Biochemist: The target is a PilZ domain-containing protein from Methylobacterium: MNERRIDERRRKDEAGLIAIDEHTTLPCIIYDISASGVRLILPETALVPDTFILHSACIEGIEVCRVVWRSDETIGATFSRTAA

The starting antibody Fv, numbered sequentially along each chain, is: VH: DVQLQESGPSLVKPSQTLSLTCSVTGDSRKKTFWSWIRKFPGNRLEYMGYVDDEGETKYNPSLKSRISITRDTSKNQYYLDLNSVTTEDTATYYCANIFLYYWGQGTLVTVSA VL: DIVLTQSPATLSVTPGNSVSLSCRASQSVSLFLHWYQQKSHESPRLLIKAASIRNSGIPSRFSGSGSGTDFTLSINSVETEDFGMYFCQQSYSGGWTFGGGTKLEIK

Modelled complex:
């Protein structure tokens, strides 16, 4: 029997923080989220590196994200999971 | 460069629907979220809501029962409909991106009998 | 709704002097606070985003600070082109709201 996971996006509209380094964070809004990724909106996407750490209440723990695309104010990113 | 221009009637009667169009040039990526803002007499600003690149919206709760923001991506046009207007809806209406660094010129709409 | 209270309502200043404009939120908005300028007969202009990040093309005499509930826009050595209305705006949660504005005018 085949099981399929559908990577459904859920609208969140929740505050998040992008950690750029140990001392620098940028506020963002987690617009929607799925099992594999996230859309973020924020006023200055150019400051976000291609790999970043995302923190929020709707993400238990810390998520490492990789930018897939960006506009002036929107980022589409995938979660990068490091295998132990 | 992104440019925005509002258009529509400058006078609307009470109880009718206020309908405005925002025409956009220079948005080649089509990923921008577009918003509407209004400025009342007396310098009060209100963020009305926005529409995303896929047509989903978020509205100011105070307007949620009366407001509709839609898009026609093929025309690069975004629309505001505000139902059941009263004289309290008299304002200058602006379209903008979600964080408001691209603004239209604004269009004054008067609601009067 | 998150209420943003700007003070003072009107600020009279001689060009060359420095000023600070206050914006206080009724609950924390973290860093999701933005500042706009609107001169007569113009559309608003974004000055500061995310509390402290100057928008492209904004002169360095403008700066923002604060987090949570208390925010400040500072203008060092006010110039004659700086007179007009200044608004704060939050994008943290709920319906996004503006402050009531501060009018900066020549003394």

Structural biologist: All structures and binding outcomes here are model predictions, with nothing measured experimentally.

Biochemist: What does light S91T do?

Structural biologist: The mutant ranks higher and becomes the best design so far. Serine and threonine at this CDR-L3 position both only graze target Ile29. Heavy-chain contacts with target Trp69, Arg70 and Thr74 disappear, so the contacts don't explain the gain.

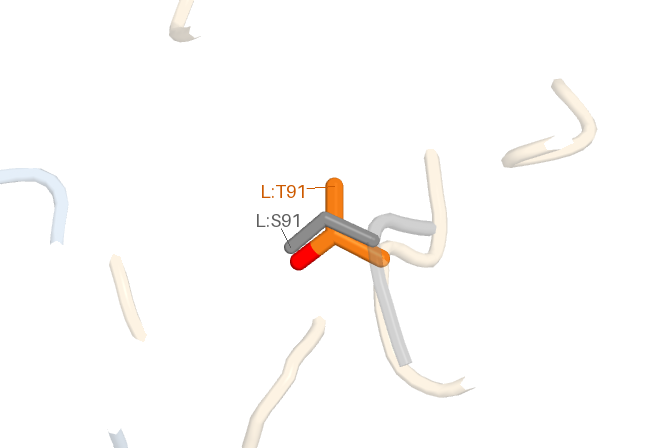
Light S91T, with the old side chain gray and the new one orange; target residues, blue in close-ups, are too distant to appear here. Dashes in these pictures mark polar contacts in a single prediction; a bond that most other predictions lack is treated as absent in the text.

Biochemist: And heavy R29I+F33H, in CDR-H1?

Structural biologist: That ranks far lower. Neither residue at heavy 29 holds a steady contact. Heavy Phe33 packs against target Tyr31 and Ile41; histidine keeps Ile41 and hydrogen-bonds to target Glu73, but loses Tyr31. The pose shifts, trading salt bridges to target Arg9 and Arg39 for one to Asp13. A polar ring may suit this patch poorly, though neither substitution is isolated.

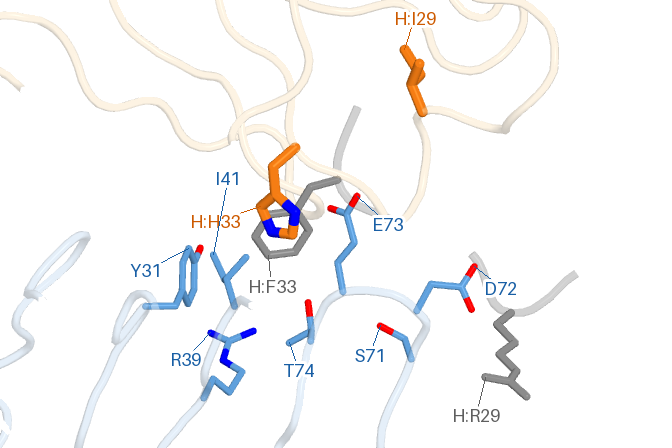
Heavy R29I+F33H near target Tyr31, Ile41 and Glu73.

Biochemist: What about heavy Y50F + light T91G?

Structural biologist: It is expected to be a weaker binder. In CDR-H2, phenylalanine keeps heavy Tyr50's packing on target Tyr31 but lacks the hydroxyl to hydrogen-bond with target Arg11. Light Gly91 still just brushes target Ile29. The missing bond is a plausible cause, although glycine could also loosen its loop.

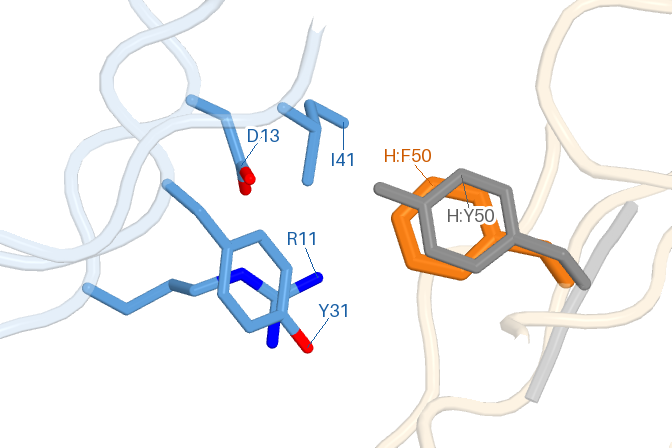
Heavy Y50F beside target Arg11 and Tyr31.

Biochemist: Heavy I98D, in CDR-H3?

Structural biologist: It ranks far worse, with no reliable pose. Heavy Ile98 packs against target Glu73, so aspartate probably brings two negative charges together.

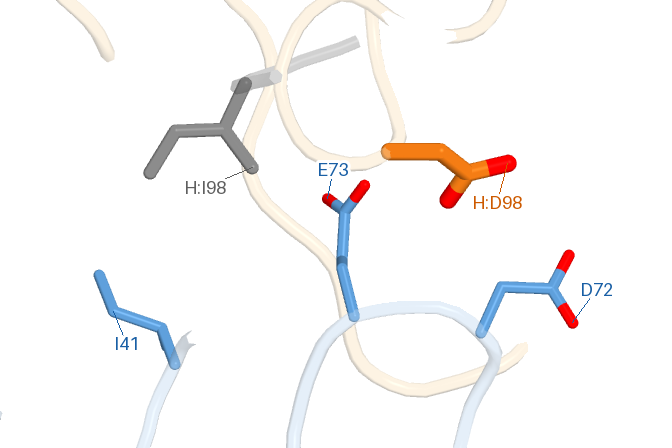
Heavy I98D, laid onto the earlier pose, near target Ile41, Asp72 and Glu73.

Biochemist: How does heavy D52T+I98L fare?

Structural biologist: This mutant is expected to be a stronger binder, and both substitutions carry forward. Heavy Leu98 keeps target Glu73 and also reaches the hydrophobic target Ile41. Heavy Thr52 gives up aspartate's hydrogen bond to target Tyr31, which heavy Glu56 now supplies. Heavy Lys31 gains a salt bridge to target Asp72, while two to target arginines go. Leucine's extra packing may help, but I can't divide the credit.

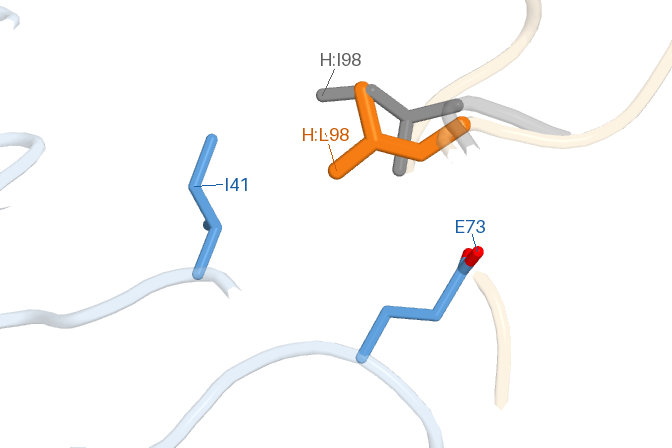
Heavy I98L beside target Ile41 and Glu73.

Biochemist: Heavy F99K + light S30Q?

Structural biologist: The pair ranks much lower and has no dependable pose. Heavy Phe99 lies against target Ile41, Leu42, Pro43 and Glu73, whereas light Ser30 only skims target Leu17. Putting a charge on that largely hydrophobic surface is the likelier problem.

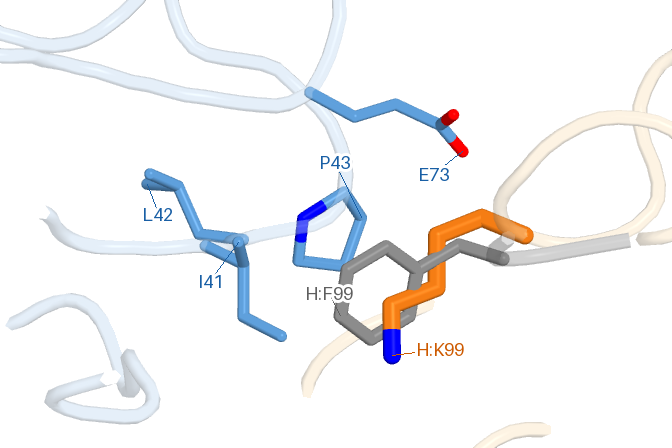
Heavy F99K, laid onto the earlier pose, near target Ile41, Leu42, Pro43 and Glu73.

Biochemist: And light S30R+F32Y, in CDR-L1?

Structural biologist: Expect a much weaker binder. Light Arg30 grazes target Ala15 instead of Leu17. Light Phe32 packs on target Ala15, Pro27, Cys28 and Ile29; tyrosine loses Ile29 but hydrogen-bonds to the backbone of target Gly16 and Cys28. Heavy Glu56 also ends up near the like-charged target Asp32, which may offset those bonds.

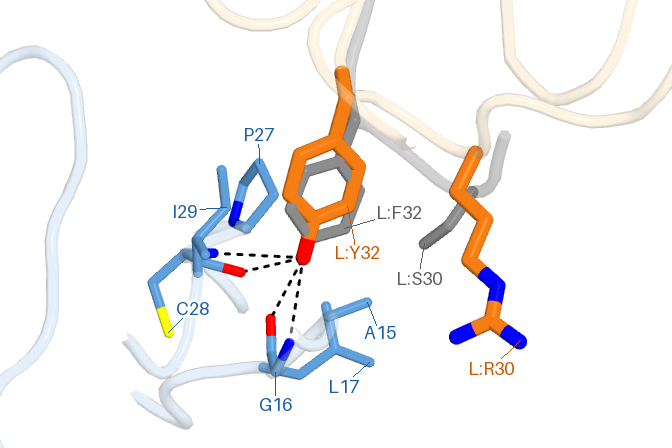
Light S30R+F32Y near target Ala15, Gly16, Pro27 and Cys28.

Biochemist: What happens with heavy Y50L?

Structural biologist: It ranks far below the best design so far, and its placement is uncertain. Leucine offers neither the hydroxyl that bonds to target Arg11 nor the ring that meets target Tyr31, suggesting that tyrosine is hard to replace here.

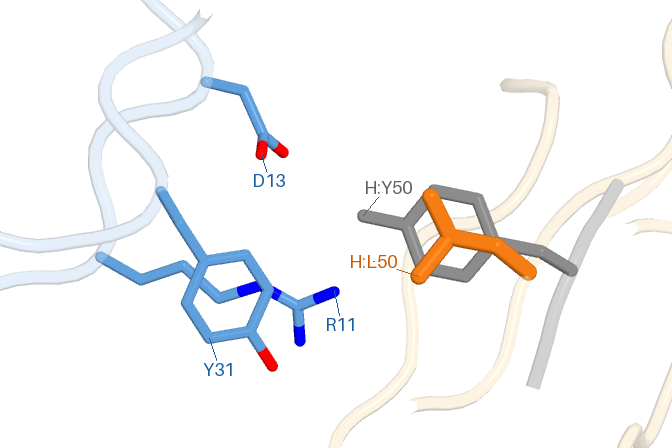
Heavy Y50L near target Arg11 and Tyr31.

Biochemist: Heavy F33I + light A50P?

Structural biologist: This ranks far worse, without a convincing pose. Isoleucine may not span target Tyr31 and Ile41 as heavy Phe33 does. Proline could equally distort CDR-L2, where light Ala50 rests on target Pro27.

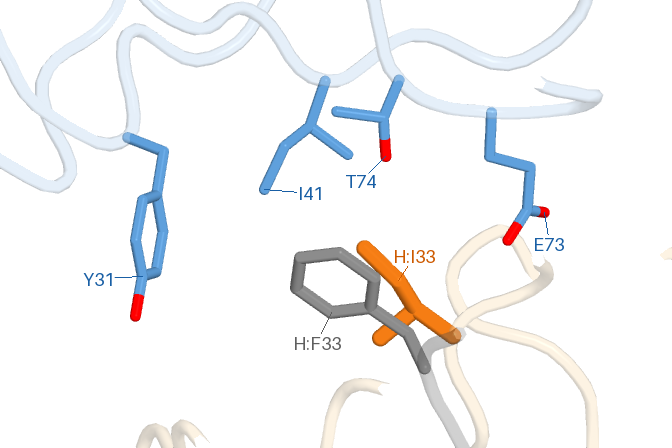
Heavy F33I near target Tyr31 and Ile41.

Biochemist: What about heavy L98Y + light W96Y?

Structural biologist: The mutant is expected to bind much more weakly, and no clear pose emerges. Tyrosine might crowd heavy Leu98's place against target Ile41 and Glu73, or cover target Ile29 less well than light Trp96.

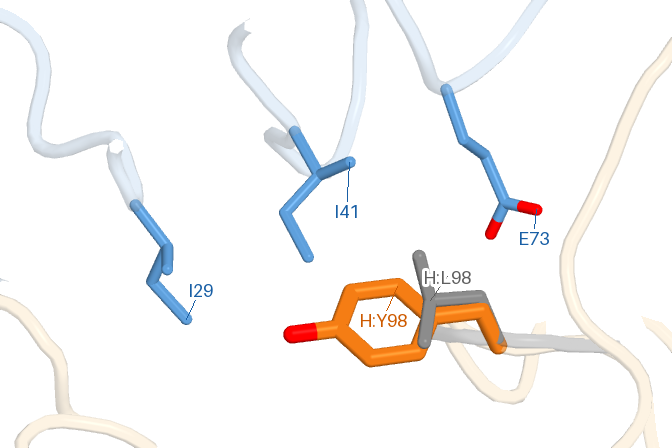
Heavy L98Y, laid onto the earlier pose, near target Ile29, Ile41 and Glu73.

Biochemist: Heavy N97M?

Structural biologist: It ranks far lower, with no trustworthy pose. Heavy Asn97 hydrogen-bonds to target Glu73, and methionine's side chain has no donor to replace that bond.

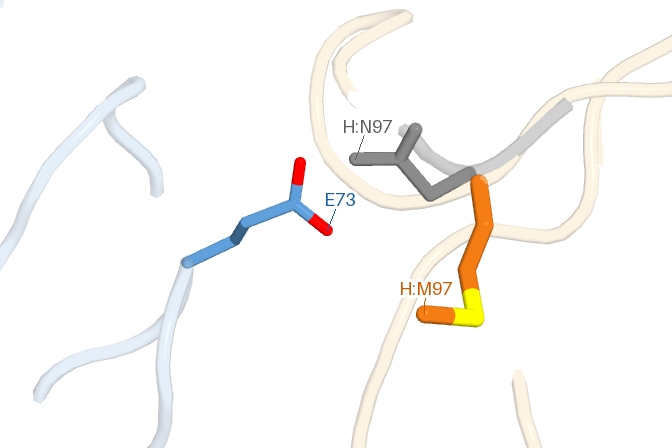
Heavy N97M, laid onto the earlier pose, beside target Glu73.

Biochemist: And light K49Y, in the framework?

Structural biologist: A much weaker binder is expected, and the pose is unresolved. Light Lys49 packs on target Pro43 and Glu44 and forms a salt bridge with the latter. Neutral tyrosine cannot supply that pairing, which probably matters.

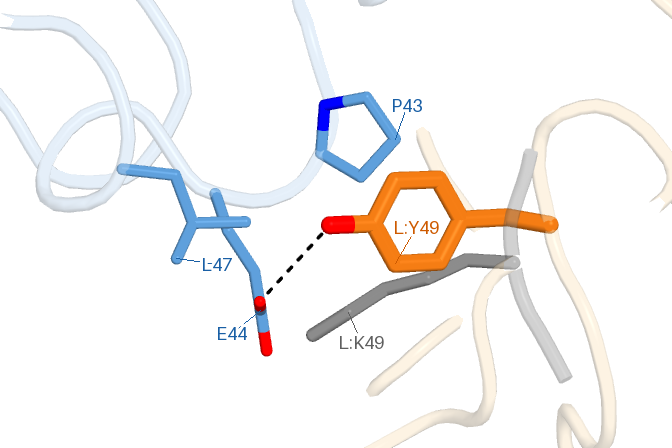
Light K49Y near target Pro43 and Glu44.

Biochemist: What does heavy L98R do?

Structural biologist: It ranks much worse and finds no reliable pose. Arginine could in principle pair with target Glu73, but heavy Leu98 also packs on target Ile41. With aspartate faring badly too, this position seems to disfavor either charge.

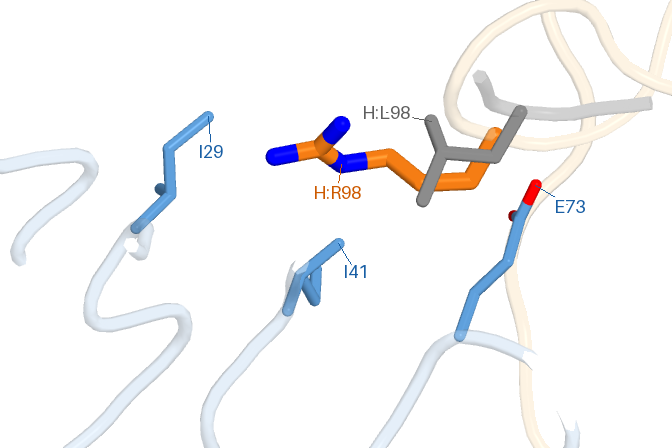
Heavy L98R near target Ile41 and Glu73.

Biochemist: Heavy Y101L + light T91I?

Structural biologist: Together they rank far lower, leaving the pose in doubt. Heavy Tyr101 packs on target Pro43 and Glu73 and hydrogen-bonds to that proline's backbone, a bond leucine's side chain cannot make. Light Thr91 hardly meets the target, though isoleucine there might disturb the loop.

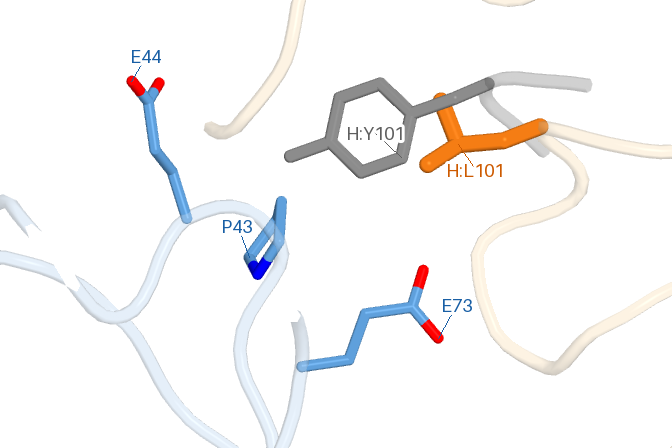
Heavy Y101L near target Pro43 and Glu73.

Biochemist: How about heavy F33V+L98Y?

Structural biologist: That ranks far worse, with no settled pose. Both original residues pack on target Ile41. Valine may leave a gap there and tyrosine may crowd it, but their effects can't be separated.

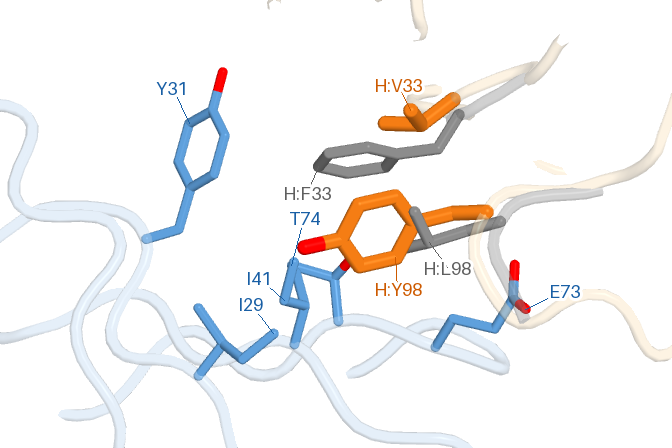
Heavy F33V+L98Y, laid onto the earlier pose, near target Tyr31, Ile41 and Glu73.

Biochemist: Light F32L?

Structural biologist: This mutant ranks better and becomes the best design so far. Of phenylalanine's contacts with target Ala15, Pro27, Cys28 and Ile29, leucine keeps only Pro27, and heavy Tyr101 stops packing on target Glu73. A smaller side chain may fit more comfortably, but the contacts alone don't account for the gain.

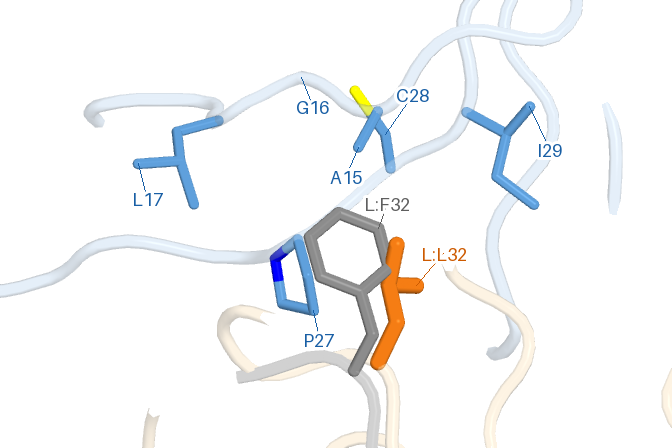
Light F32L near target Ala15, Pro27, Cys28 and Ile29.

Biochemist: And light K49Y on this background?

Structural biologist: Again it ranks far lower, without a dependable pose. Light Lys49 still pairs with target Glu44 in the best design so far, so losing that charge remains the likely cause.

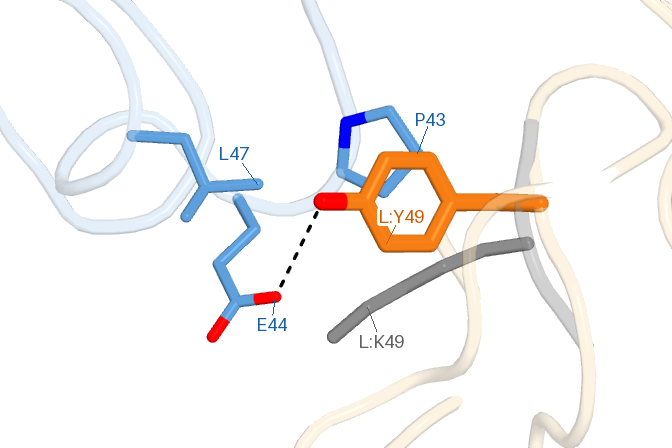
Light K49Y beside target Pro43, Glu44 and Leu47.

Biochemist: Which design is best overall?

Structural biologist: The one with heavy D52T+I98L and light F32L+S91T. It has a confidently predicted interface and is expected to be a much stronger binder than the start.

Its sequence is: VH: DVQLQESGPSLVKPSQTLSLTCSVTGDSRKKTFWSWIRKFPGNRLEYMGYVTDEGETKYNPSLKSRISITRDTSKNQYYLDLNSVTTEDTATYYCANLFLYYWGQGTLVTVSA VL: DIVLTQSPATLSVTPGNSVSLSCRASQSVSLLLHWYQQKSHESPRLLIKAASIRNSGIPSRFSGSGSGTDFTLSINSVETEDFGMYFCQQTYSGGWTFGGGTKLEIK

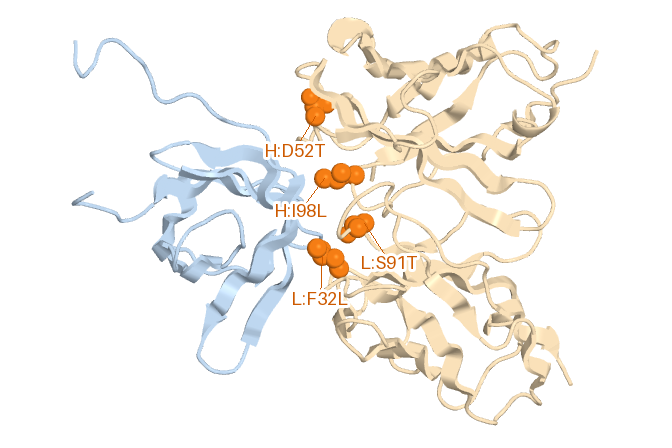
The final complex, with the target pale blue, the binder pale orange and side chains that differ from the start as orange spheres.

Biochemist: So what does this target want from a binder?

Structural biologist: The predictions favor hydrophobic cover over target Ile41, from heavy Phe33, Leu98 and Phe99, though the two phenylalanines are only ever changed alongside other substitutions. Heavy Tyr101 packs on target Pro43, light Leu32 and Ala50 on target Pro27, and light Trp96 on target Ile29. Leucine is preferred to phenylalanine at light 32, and threonine to serine at light 91.

Among polar contacts, the best support is for heavy Tyr50, with its ring on target Tyr31 and a hydrogen bond to target Arg11; heavy Asn97, bonding to target Glu73; and positive light Lys49, paired with target Glu44. The predictions argue against removing those groups, against a charge at heavy 98, and more tentatively against tyrosine there or lysine at heavy 99.